Tuning a minibinder against hydrogenase maturation protease

The target was hydrogenase maturation protease: MKKVLLCVGNELRGDDGVAIALGRLVEEQMPEWSVFFGYDTPESEFGKLRELAPDVIVVADAMSGFKEGEIEFLDLSDERTYLYSTHNLPTPILISYLRGICSKTIFLGISVLLENVLHFSEGLSQGASDSAFVALGRIKELDGMLKG

The starting minibinder was: MERAEISLAKAAVLMQMLRELEWTVSPSEVVEDDGELYYQLTYENDDGDLVLILKDASGRPKKIYYQQN

Predicted structure:
Amino acid sequence: MKKVLLCVGNELRGDDGVAIALGRLVEEQMPEWSVFFGYDTPESEFGKLRELAPDVIVVADAMSGFKEGEIEFLDLSDERTYLYSTHNLPTPILISYLRGICSKTIFLGISVLLENVLHFSEGLSQGASDSAFVALGRIKELDGMLKG
Amino acid sequence: MERAEISLAKAAVLMQMLRELEWTVSPSEVVEDDGELYYQLTYENDDGDLVLILKDASGRPKKIYYQQN
Repeated sequence: MKKVLLCVGNELRGDDGVAIALGRLVEEQMPEWSVFFGYDTPESEFGKLRELAPDVIVVADAMSGFKEGEIEFLDLSDERTYLYSTHNLPTPILISYLRGICSKTIFLGISVLLENVLHFSEGLSQGASDSAFVALGRIKELDGMLKG
Repeated sequence: MERAEISLAKAAVLMQMLRELEWTVSPSEVVEDDGELYYQLTYENDDGDLVLILKDASGRPKKIYYQQN
């Protein structure tokens, strides 16, 4: 089974780097996963993803508009969640496009405070750093369910 | 509805993705948003979801809206 984590975000914008931090943890701890760092141009990875032909893609991205520290595998058909994307593509369009490459494409939203992504800065807040570890746990849970 | 400012390069990527996803595009129309006039392109899928791309008078993309049906 070919498992992919596609990490979206910008490390130079504070907590917008949280999915990148998650990607580094997954690279380190879960070698059967292929980690793609899309940064703020995830579309640059589409060709490589088509060539790999993965069985599952998890797209991880920082979000705001709900409580800091919440980490959710989201069904983007629910309109109750405000999604603030940092890469200027509507997240539902990105997910729909990736589902044309791999039908099992899942979105993992990592909630951050909006003020922690609005300006140029380096490094994660403590809250976002903690959230990367919680998100790693969610990936490990998903990995266990994929094995059966 | 999700709103974002958009660059020309990202708008081109978005429009190509919508074309490959086979969304239909309507002829542009003039709309008012926040007291300013724009040319709006509307993309729609089979479920009735919409992507609106608002262009300024020179044709430069400025804003997008996403609306799930």

Every structure and binding effect described here was predicted by computer, not measured.

The first step put glutamine in place of the binder's Glu5 and tyrosine in place of Lys10, and was predicted to make it bind worse. Glu5 had hydrogen-bonded through its backbone to target Asn88. Lys10 had formed a salt bridge with target Glu43 and hydrogen bonds to the backbone of Asp40 and His87. The variant could not be placed reliably. Losing the positive charge was a plausible cause, though the mutations were not tested apart.

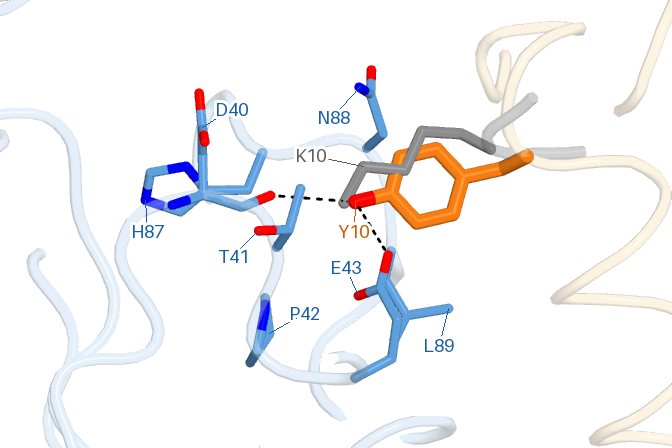
Tyrosine in place of Lys10 near target Asp40, Glu43 and His87, with the old side chain gray, the new one orange and the target blue. Only one of the repeated predictions is pictured each time, with dashes for its possible hydrogen bonds; the text follows the consensus of the predictions, so the two can differ.

With tyrosine in place of Glu2, predicted affinity stood above that of the starting design. The glutamate, on the binder's first strand, had made no lasting contact. The tyrosine lay against target Ser85, Leu89 and Pro90 and hydrogen-bonded to the backbone of Asn88. A ring with a polar tip probably suited this partly greasy loop. This became the current lead.

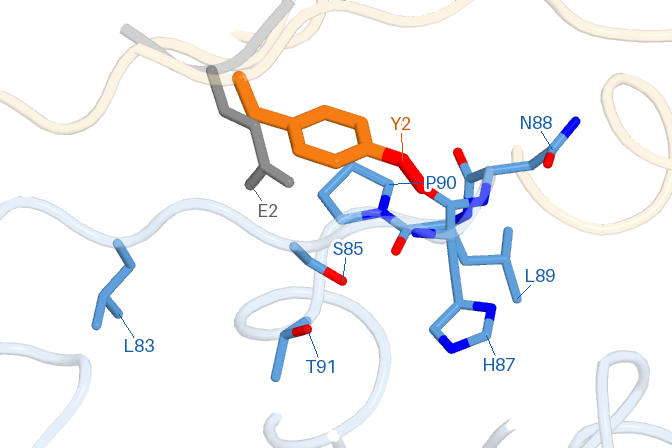
Tyrosine in place of Glu2, beside target Ser85, Asn88, Leu89 and Pro90.

Serine in place of Thr42 appeared inconsequential for predicted binding. Neither residue engaged the target from this spot on the third strand. Elsewhere, binder Tyr66 picked up target Tyr82, while binder Tyr2 let go of Asn88 and Leu89. The mutation was not kept.

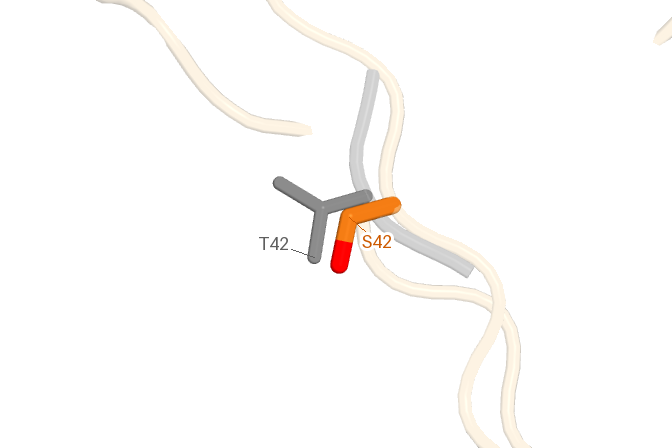
Serine in place of Thr42, with no target residue close enough to show.

When arginine went in place of Leu21, computed binding fell steeply. The leucine, on the binder's helix, had rested against Ser96 and Tyr97 on a target helix. No dependable complex emerged, perhaps because a long, charged side chain could not reproduce that nonpolar fit.

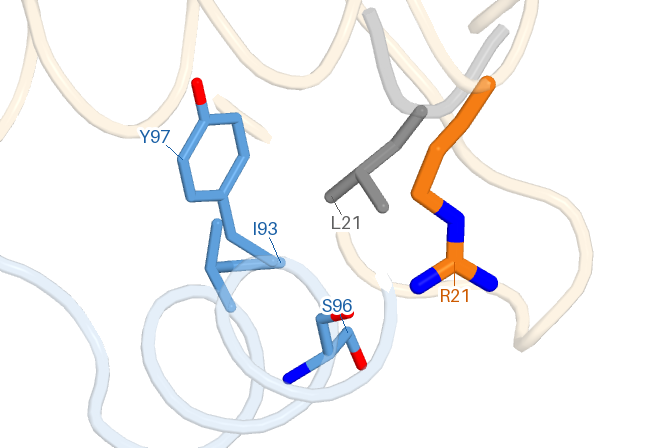
Arginine in place of Leu21, laid onto the earlier pose near target Ile93, Ser96 and Tyr97.

Glutamine in place of Met17 made the binder a much poorer partner in the model. From the helix, methionine had reached into a hydrophobic patch of target Phe46, Leu89, Ile93 and Tyr97. The variant's position was uncertain. Glutamine is similar in length, but burying its polar amide there would probably be costly.

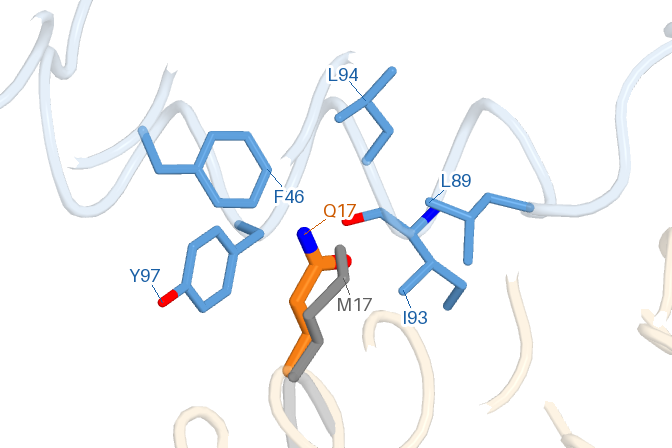
Glutamine in place of Met17, laid onto the earlier pose near target Phe46, Leu89, Ile93 and Tyr97.

After valine in place of Leu21 and glycine in place of Asn69, expected affinity stood far below the current lead's, with no trustworthy binding arrangement. The terminal Asn69 had only grazed target Glu79, so suspicion fell on Leu21 and its contacts with Ser96 and Tyr97, though this pair alone could not settle it.

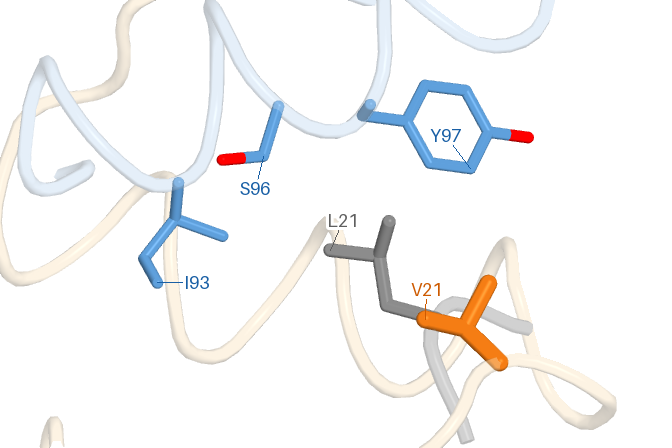
Valine in place of Leu21, laid onto the earlier pose near target Ser96 and Tyr97.

Glycine in place of Glu20 appeared highly detrimental to modelled binding. The glutamate had both leaned on target Tyr97 and hydrogen-bonded to it, and the variant found no convincing placement. Glycine offers no side chain for either job and may also have loosened the binder's helix.

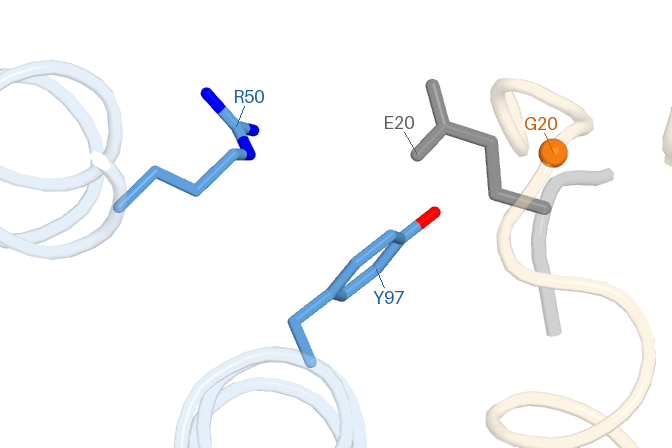
Glycine in place of Glu20, near target Arg50 and Tyr97.

With aspartate in place of Tyr2 and tyrosine in place of Leu18, predicted binding dropped sharply and the complex became uncertain. Aspartate removed the ring that had covered target Leu89 and Pro90, while tyrosine added bulk where the helix had met target Ile93. Either could have been responsible.

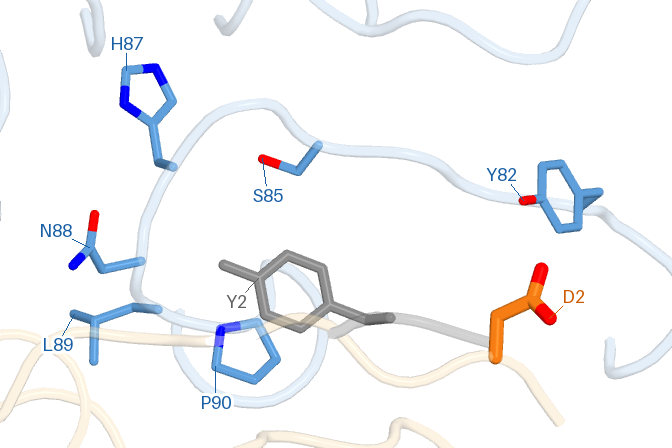
Aspartate in place of Tyr2, laid onto the earlier pose near target Asn88, Leu89 and Pro90.

Arginine in place of Glu20 was predicted to make the binder hold the target less well. It still lay against target Tyr97, but the hydrogen bond was gone and its positive charge sat close to target Arg50. Repulsion probably contributed, while the surviving packing may explain why it fared better than glycine.

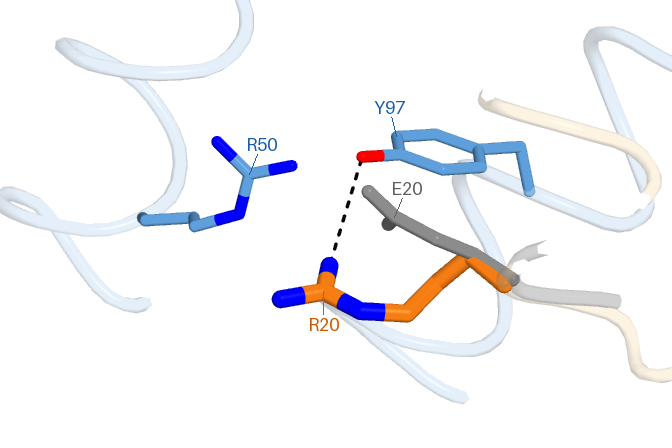
Arginine in place of Glu20, near target Arg50 and Tyr97.

Computed affinity with tyrosine in place of Ser7 stood above the current lead's. The serine, in the loop before the helix, had had no regular partner. Tyrosine's greater reach let it hydrogen-bond to target Arg13 and lie against Asn88. Binder Ile6 and Leu14 also gained contacts with target Pro90 and Ile93, respectively, while Tyr2 left Asn88, Leu89 and Pro90. The benefit may have come from this wider resettling. The mutation joined Tyr2 in the current lead.

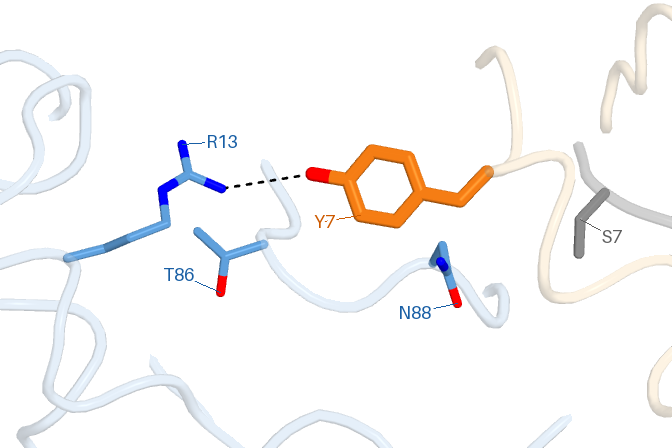
Tyrosine in place of Ser7 near target Arg13 and Asn88, with the old binder laid onto the new pose.

Isoleucine in place of Leu21 appeared severely harmful to predicted binding. The packing on target Ser96 and Tyr97 gave way to an unreliable complex. Isoleucine matches leucine in size and greasiness but branches nearer the backbone, which suggested that shape mattered here.

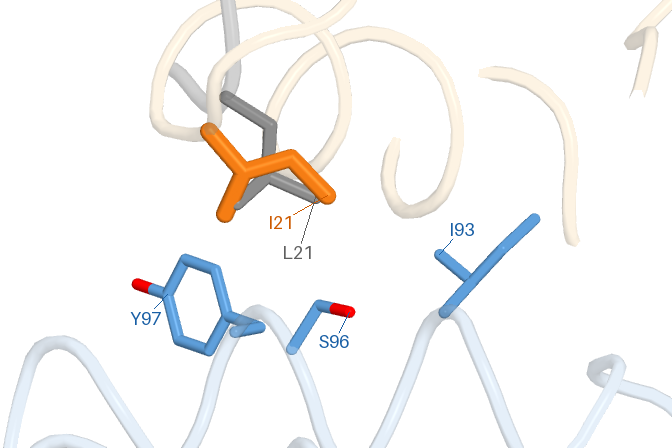
Isoleucine in place of Leu21, near target Ile93, Ser96 and Tyr97.

When valine went in place of Leu21 on its own, modelled binding plunged, again without a credible placement. Valine was thus damaging even without the earlier glycine at 69. It branches like isoleucine and is shorter, so it probably met target Ser96 and Tyr97 poorly.

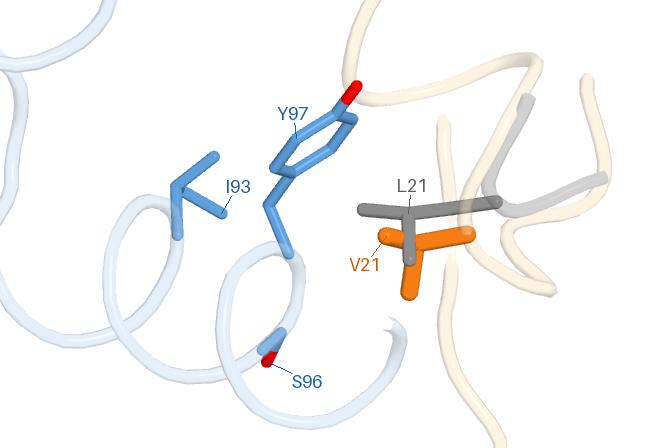
Valine in place of Leu21, near target Ile93, Ser96 and Tyr97.

Asparagine in place of Met1, together with isoleucine in place of Met17, made the binder weaker in the prediction. Met1 had made no stable contact, and asparagine only brushed target Glu79. Ile17 kept target Tyr97 but lost Phe46, Leu89 and Ile93. Binder Leu18 also slipped off Ile93, and Leu21 off Tyr97. The thinner packing pointed toward position 17, without isolating it.

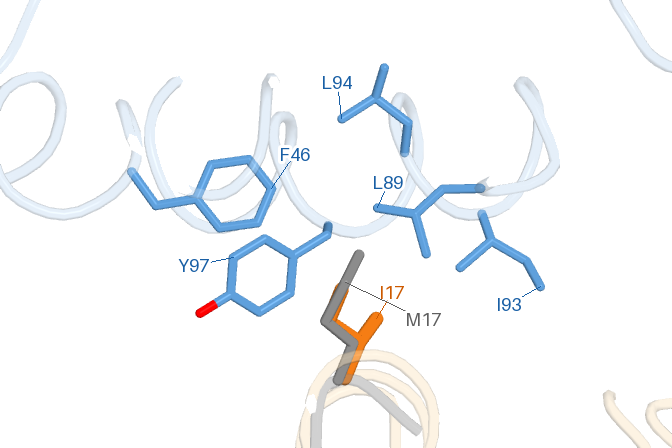
Isoleucine in place of Met17, near target Phe46, Leu89, Ile93 and Tyr97.

After arginine in place of Tyr39 and serine in place of Asp56, predicted affinity stood above the current lead's. Neither position, one on the third strand and one in a loop, consistently touched the target before or after, so contacts did not explain the gain. Both mutations were carried forward.

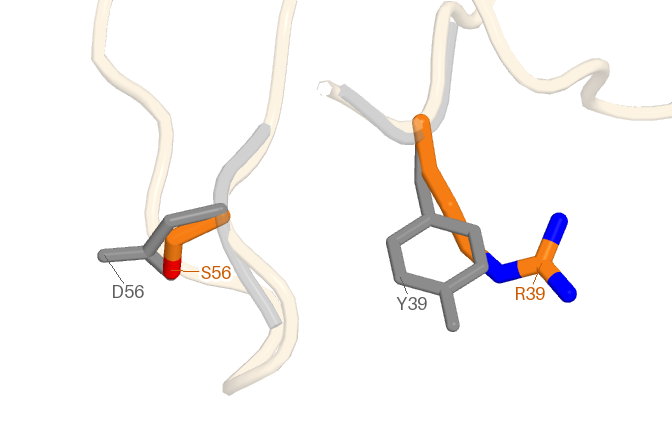
Arginine in place of Tyr39 and serine in place of Asp56, with no target residue close enough to show.

Lysine in place of Leu21 appeared very damaging to computed binding, leaving the binder without a well-defined position. Like arginine, it brought charge and a different shape to the spot where leucine had fitted target Ser96 and Tyr97.

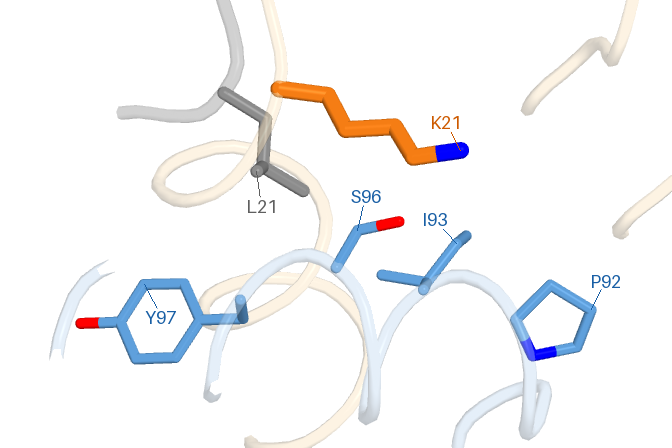
Lysine in place of Leu21, laid onto the earlier pose near target Ile93, Ser96 and Tyr97.

When leucine went in place of Tyr2, expected binding went down. In the current lead, the tyrosine now packed against target Tyr82 and hydrogen-bonded to it through its backbone. Leucine merely skimmed target Thr81 and Leu83, and a hydrogen bond gained from binder Lys10 to the backbone of target His87 did not compensate. The aromatic ring seemed to matter more than greasiness alone.

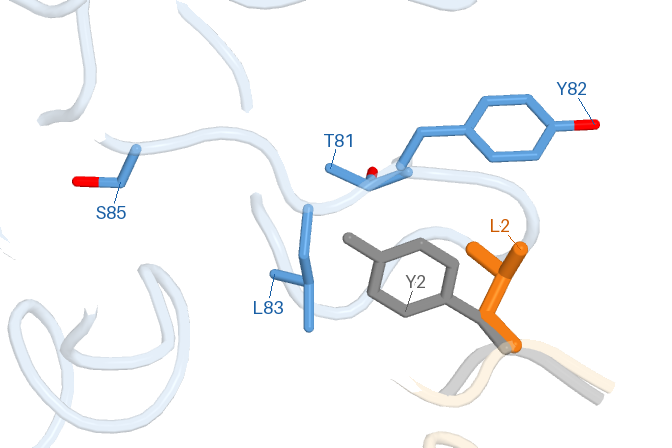
Leucine in place of Tyr2, near target Thr81, Tyr82 and Leu83.

Leucine in place of Ala4, with alanine in place of Val51, was predicted to make the binder much weaker. On the first strand, position 4 went from no contact to grazing target Tyr82. On the fourth, position 51 lost a faint touch on target Ile93. Such small changes did not account for the drop, though disturbed packing within the binder might have.

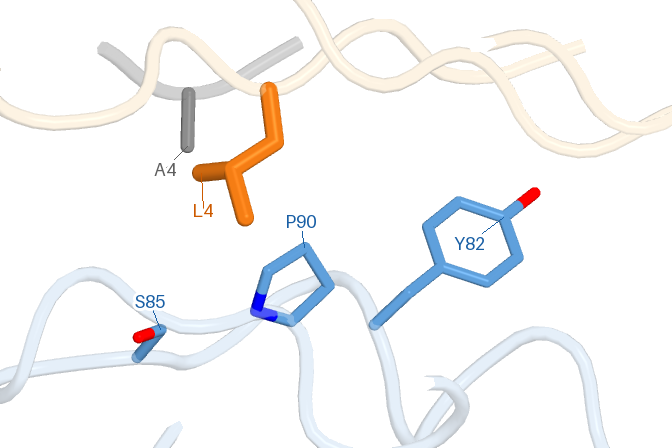
Leucine in place of Ala4, near target Tyr82, Ser85 and Pro90.

With isoleucine in place of Met1, modelled affinity stood below the current lead's. Met1 had by now formed a backbone hydrogen bond to target Tyr82, whereas isoleucine made no lasting contact. Its branched side chain may have shifted the end of the chain.

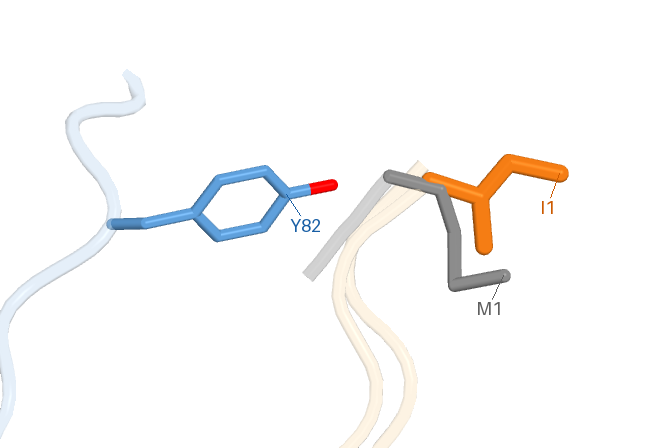
Isoleucine in place of Met1, near target Tyr82.

The best design overall carried Tyr2, Tyr7, Arg39 and Ser56. It was predicted to bind far better than the starting design, with a confidently modelled interface.

Its sequence was: MYRAEIYLAKAAVLMQMLRELEWTVSPSEVVEDDGELYRQLTYENDDGDLVLILKSASGRPKKIYYQQN

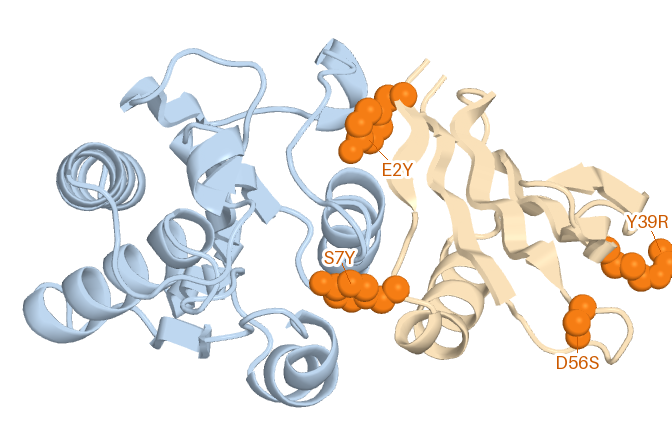
The final complex, with the target pale blue, the binder pale orange and side chains that differ from the start as orange spheres.

The predictions favored a close nonpolar fit to the target surface formed by Phe46, Leu89, Ile93, Ser96 and Tyr97. The binder's long, flexible Met17 and its Leu21 carried this fit, supported by Leu14, Leu18 and Trp23 on target Ile93. Around it, they favored complementary charges: binder Lys10 paired with target Glu43, and binder Glu20 hydrogen-bonded to Tyr97 near Arg50. For the neighboring target loop, they favored tyrosines at binder positions 2 and 7, which ended up against Tyr82 and against His87 and Asn88, respectively, with Met1 left in place.

They argued against polar glutamine at 17, glycine or positive charge at 20, and leucine at 2. Above all, they argued against replacing Leu21, where even isoleucine and valine were predicted to lose as heavily as charged side chains.